Mutational analysis of a nanobody against a SnoaL-like domain-containing protein

The nanobody covers a largely helical surface of a SnoaL-like domain-containing protein from a Rhodobiaceae bacterium, where a hydrophobic patch lies among acidic side chains and polar loops. All structures are computer models, and every effect on binding is predicted from their interfaces rather than measured.

Target sequence: MSDNDEDIDIIKKLHNKYFELLSDNNMDELENLFSYPSAFKGFLNEIDIASDREDLKRVYEKLVSSAPQSDLDANITTSTELKNSIPYKLRDDTYVIIMEYSQYKEDKSEFFTGRACYLFTRSDDDWKISGVF

Starting nanobody: QVQLVESGGGLVQAGGSLRLSCAASGITSKFFLMAWYRQDPGKQRALVARIGFASTAYYDDSVKGRFTISRDNAKNTVHLQMNSLKPEDTAVYYCNAYRWLRREHYWGQGTQVTVSS

Numbering is sequential along each chain, with no antibody scheme applied. Initially, binder F32, L33, W100 and L101 cover the patch formed by target L22, Y60, L63 and V64. CDR2 gathers around target E61, CDR3 reaches target D24 and D71, and the framework meets target A74 and N75. Each design mutates the best nanobody so far, called the parent.

1. When F53T and L101R enter the binder, predicted affinity falls sharply. In the parent, F53 of CDR2 rests against target K57 and hydrogen-bonds through its backbone to target E61, while L101 of CDR3 covers target L22 and S23. Losing hydrophobic surface may be the cause, but the mutant cannot be placed reliably, so its contacts are unknown. Neither mutation is kept.

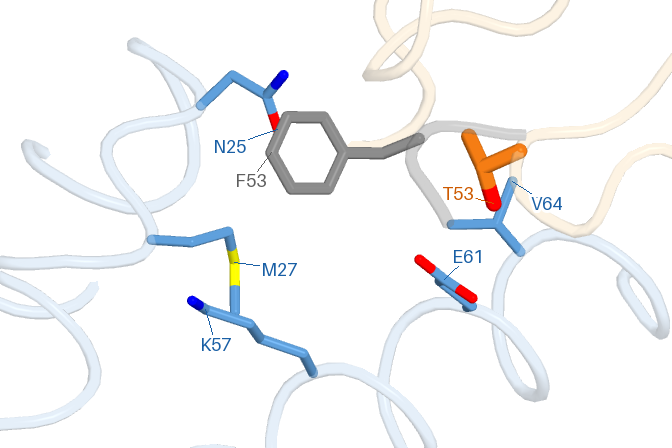
F53T, with the old side chain in gray, the new one in orange, and target N25, M27, K57, E61 and V64 in blue. The close-ups each come from a single predicted structure, whose polar contacts are dashed; the discussion ignores those that don't recur across predictions.

2. According to the structural model, L33T, Y98L and L101N greatly decrease binding. The parent's L33 in CDR1 touches target V64, and its Y98 in CDR3 lies against target D71 and L72, hydrogen-bonding to the D71 backbone. No dependable complex emerges, plausibly because two contacting leucines turn polar while an aromatic ring disappears. The parent stands.

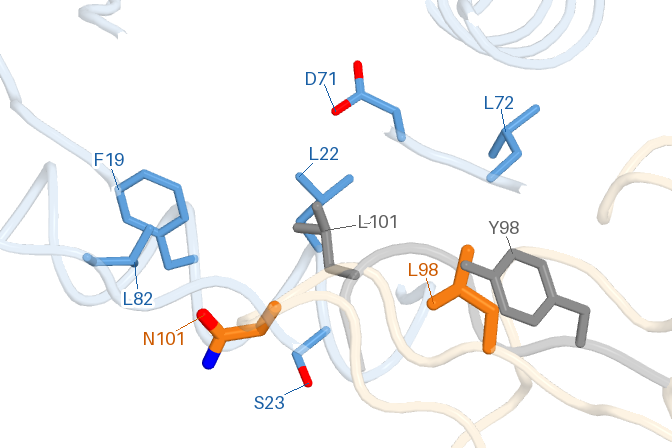
L101N and Y98L, with target L22, S23, D71 and L72.

3. Our calculations indicate that A54N with Y98N strongly disfavors complex formation, and both are dropped. Binder A54 sits against target E61 and bonds to it through the backbone. Asparagine could crowd that site and fall short of the tyrosine's reach at position 98, although the new contacts are unresolved.

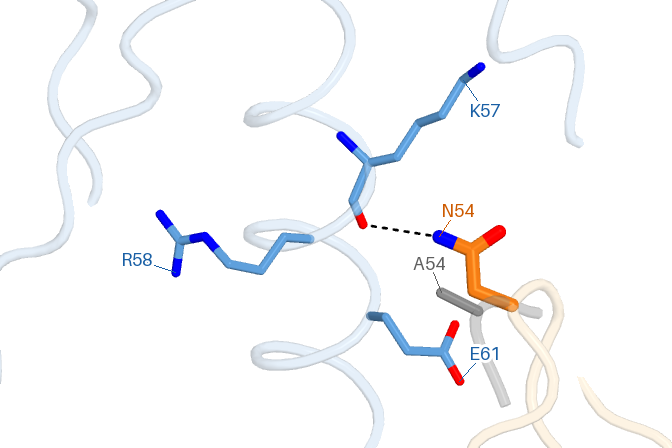
A54N beside target K57, R58 and E61.

4. The predicted outcome of R50S and H105N is a large loss of binding. In the parent, which is retained, R50 of CDR2 leans on target L72 and H105 of CDR3 on target A74. The shorter replacements may not reach this stretch, but there is no trustworthy structure to confirm it.

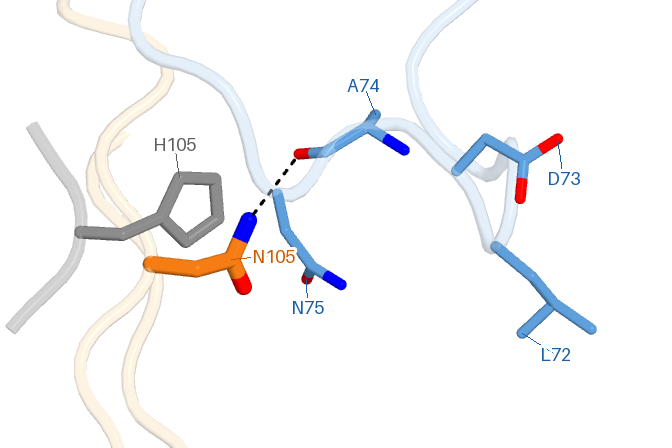
H105N near target L72, D73, A74 and N75.

5. With R50M, F53Y and L101Q in the binder, computed affinity drops steeply. These mutations remove a charge beside target L72, add a hydroxyl near target K57 and put an amide where leucine covers target L22. The binding mode is uncertain and their effects cannot be separated, and none is carried forward.

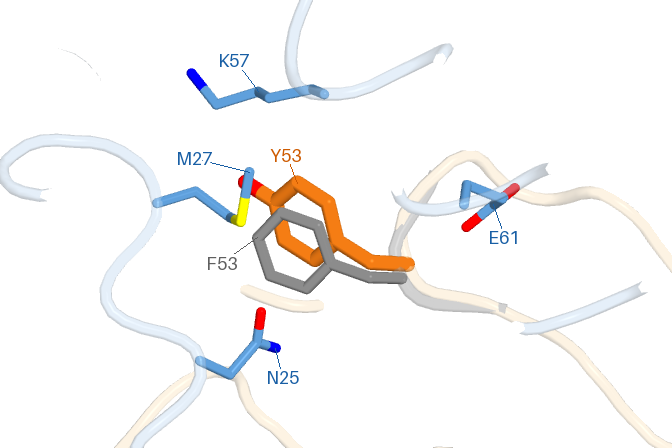
F53Y laid onto the parent's pose, with target N25, M27, K57 and E61.

6. In the structural model, F32N and W100L weaken binding severely, leaving the parent in place. Its F32 in CDR1 contacts target L22, N25 and V64, and its W100 in CDR3 spans target L22, Y60, L63 and V64. The mutant finds no convincing orientation, perhaps because removing both aromatic groups leaves the hydrophobic patch poorly covered.

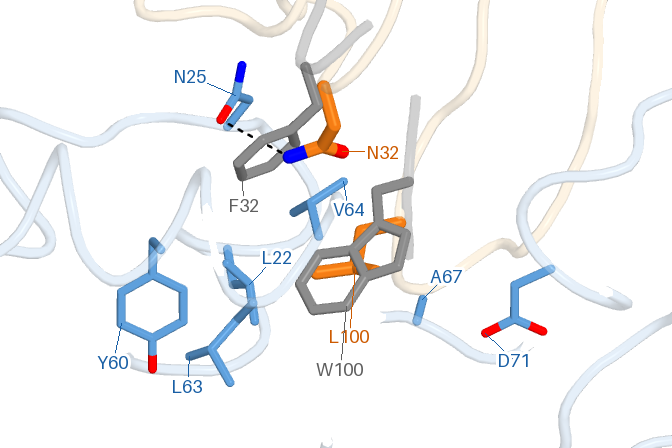
W100L and F32N, with target L22, N25, Y60, L63 and V64.

7. Our calculations show K30L, F32Y and L33R heavily disfavoring the complex, and they are discarded. The parent's K30 touches target N25, while its F32 and L33 share target V64. A charged arginine beside that valine is a possible liability, though the mutant's geometry is too uncertain to say.

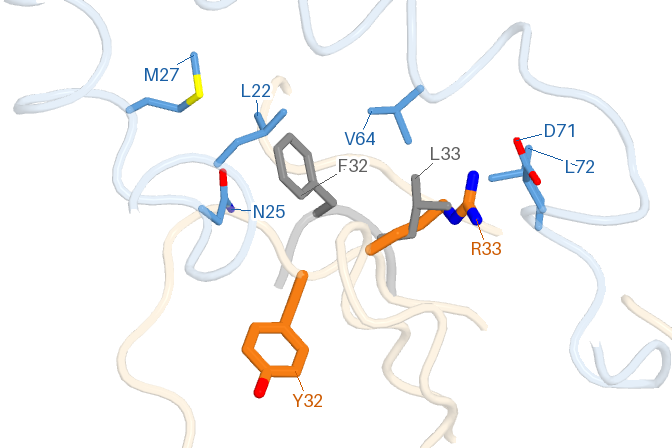
L33R and F32Y superimposed on the parent's pose, with target L22, N25, V64 and L72.

8. The expected result of F31Y, Y98I and L101R is a major loss of binding. Binder F31 bonds to target N25 through its backbone, which tyrosine could also do. Suspicion therefore falls on the CDR3 mutations facing target D71 and L22, but no reliable complex is available to test this. The parent is unchanged.

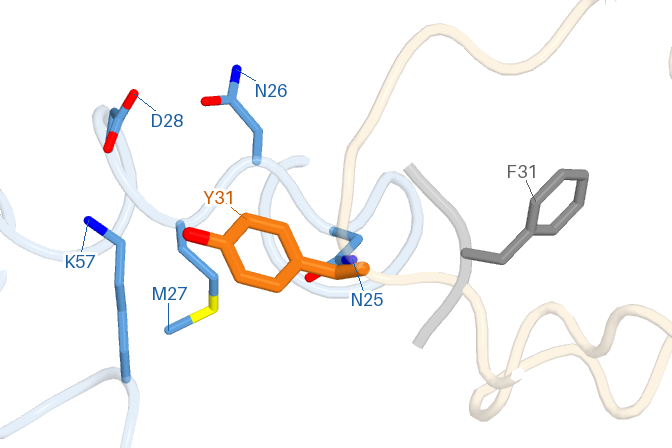
F31Y laid onto the parent's pose, near target N25, N26 and M27.

9. When F32W, G52E and Y98K are introduced, predicted affinity falls far below that of the parent, which remains. Binder G52 only grazes target E61, so a glutamate here could bring both crowding and charge repulsion. The larger ring at position 32 and the lost ring at 98 may also contribute, with the new contacts undetermined.

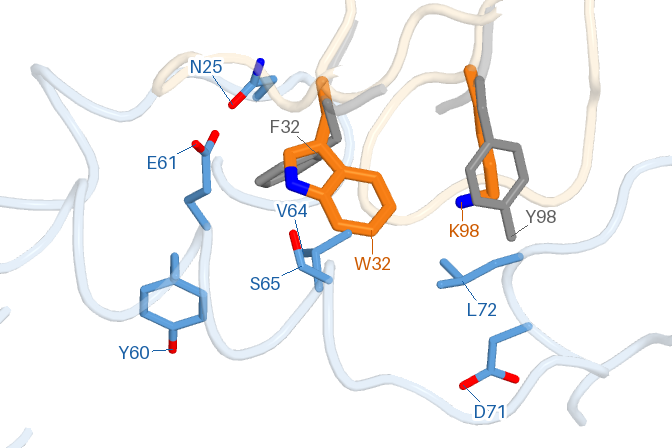
F32W and Y98K overlaid on the parent's pose, with target N25, V64, D71 and L72.

10. According to the model, T56K and Y98F greatly reduce binding, and neither is retained. Each removes a hydroxyl suited to hydrogen bonding: binder T56 in CDR2 bonds to target E61, and binder Y98 to the target D71 backbone. Lysine might in principle pair with the glutamate, but no credible complex supports that exchange.

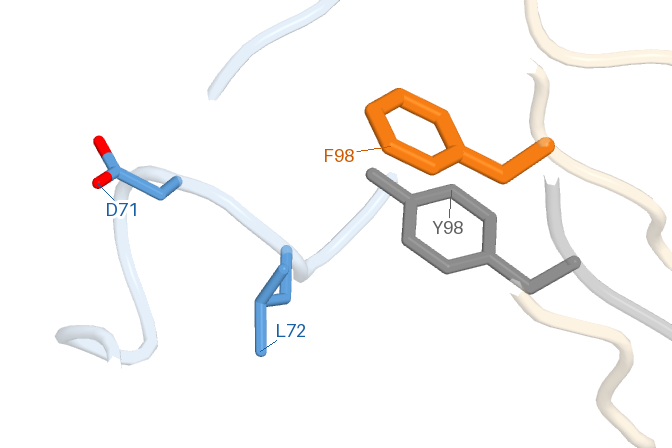
Y98F beside target D71 and L72.

11. Our calculations indicate that T56I, Y98F and W100F strongly disfavor association, so the parent stays. The same hydroxyls are lost as in design 10, and the ring over the hydrophobic patch shrinks. The mutant's placement is unreliable, but the shared result suggests that T56, Y98 or both matter.

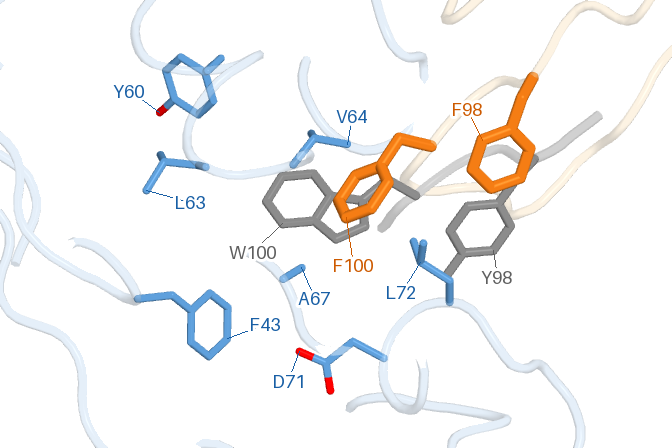
W100F and Y98F, with target Y60, L63, V64, D71 and L72.

12. The predicted outcome of F32H, A57T and W100F is a gain in binding, and this design becomes the parent. Binder H32 still touches target N25 and V64, adds S23, and trades packing against target L22 for a hydrogen bond to its backbone. Histidine, a ring that can donate such a bond, may suit this polar rim. Binder F100 keeps target L22, L63 and V64 but leaves Y60, while position 57 makes no persistent contact before or after.

Elsewhere, binder H105 takes over the bond to the target D71 backbone from Y98, which also leaves target L72, and binder R102 loses its salt bridge to target D24. No single mutation can be credited, but W100F, also present in design 11, is tolerated in this combination.

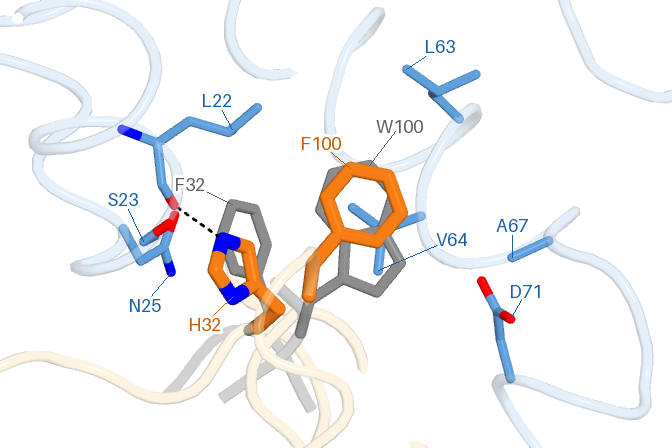
W100F and F32H, with target L22, S23, N25, L63 and V64.

13. When K30R, H32S and L33D are put into the new parent, modelled affinity falls sharply, and all are dropped. The parent's K30 shares a main-chain hydrogen bond with target D24, which arginine could preserve. Although the mutant's contacts are undefined, serine probably cannot match histidine's reach toward target L22, and aspartate is a poor partner for target V64.

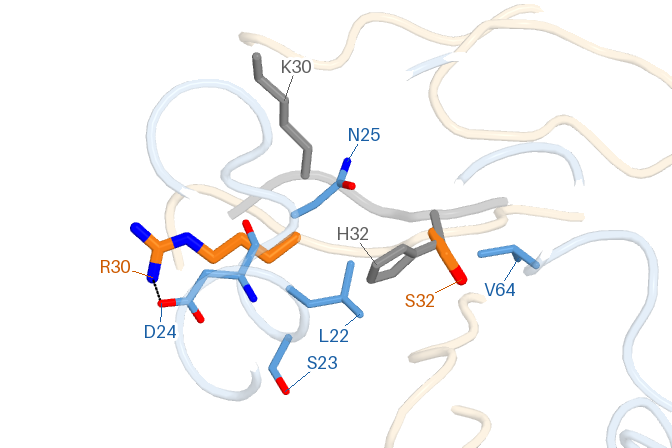
H32S and K30R, with target L22, S23, D24 and N25.

14. According to the structural model, L33V and R102S decrease binding, so the parent is kept. The shorter V33 only brushes target V64 and L72, and S102 gives up the arginine's contact with target S23. Binder F53 also loses its packing against target M27, Y60 and E61. Renewed contact between binder Y98 and target L72, and a hydrogen bond from binder R99 to target S23, apparently do not compensate.

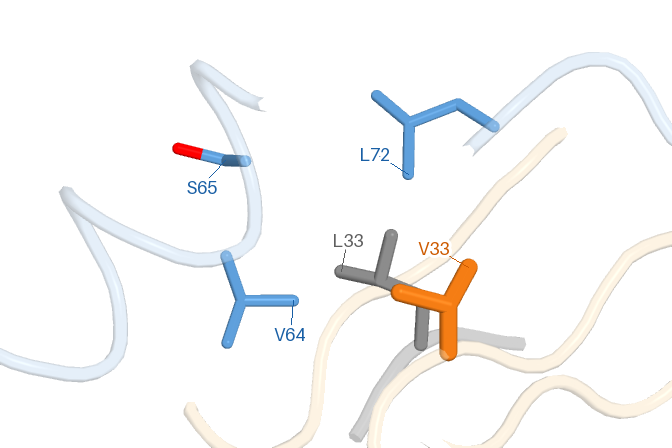
L33V near target V64, S65 and L72.

15. Our calculations indicate that S29N with K30N favors complex formation, and both are carried forward. In CDR1, position 29 shifts its packing from target D24 to N26, and the backbone hydrogen bond of position 30 moves from target D24 to N25. Neutral amides may suit this polar loop, but the exchange of contacts does not clearly explain the gain.

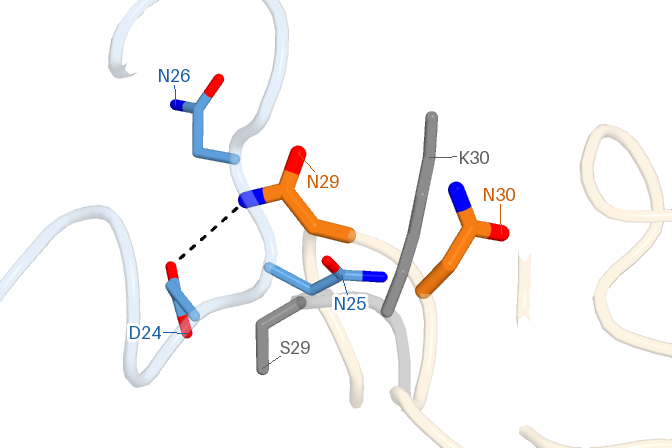
S29N and K30N beside target D24, N25 and N26.

16. The computed outcome of R99K and L101F is a gain in binding, and both are retained. Where binder R99 only skims target S23 and D24, K99 forms a salt bridge with D24. Binder L101 touches target F19 and L22, whereas F101 bridges L22 and V64. Better charge pairing, broader hydrophobic cover or both could be responsible.

Nearby, the backbone bond to target N25 passes from binder N30 to F31, and binder R50 regains target L72. Binder Y98 exchanges packing against target D71 for a bond to its backbone, and binder F100 leaves target L22.

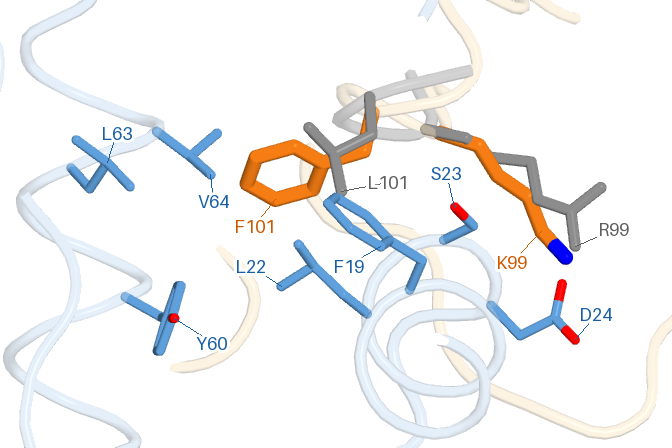
L101F and R99K, with target F19, L22, D24 and V64.

Design 16 is the best overall and is predicted to bind far better than the starting nanobody, with a confidently modelled interface. It carries S29N, K30N, F32H, A57T, R99K, W100F and L101F.

Final nanobody: QVQLVESGGGLVQAGGSLRLSCAASGITNNFHLMAWYRQDPGKQRALVARIGFASTTYYDDSVKGRFTISRDNAKNTVHLQMNSLKPEDTAVYYCNAYKFFRREHYWGQGTQVTVSS

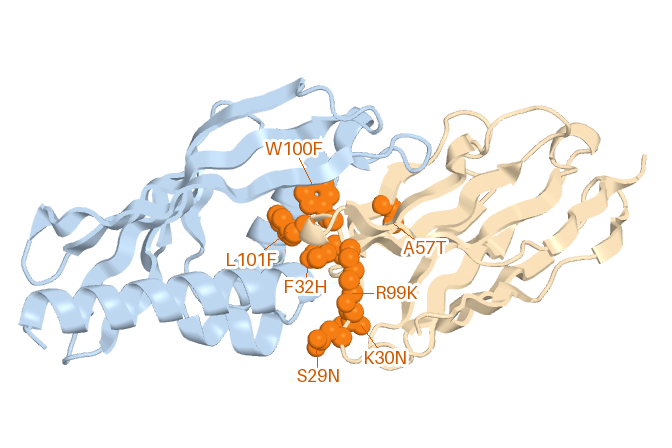
The whole final complex, with the target in pale blue, the binder in pale orange and side chains that differ from the start as orange spheres.

For this target, the predictions favor hydrophobic cover over L22 and V64, supplied by leucine at binder position 33 and phenylalanines at 100 and 101. Along the polar rim from target S23 to N26, they favor histidine at binder position 32, asparagines at 29 and 30, and positive side chains at 99 and 102 to pair with target D24. The best design also preserves binder F53 through T56 around target E61, binder Y98 and R103 at target D71, and the framework contacts with target A74 and N75.

The predictions argue against polar or charged residues at binder position 101, shorter or charged residues at 33, and replacement of T56 or Y98. At position 32, designs with a small polar side chain or a ring larger than phenylalanine fare poorly. Because every design combines mutations, these preferences are inferences from combinations rather than isolated effects.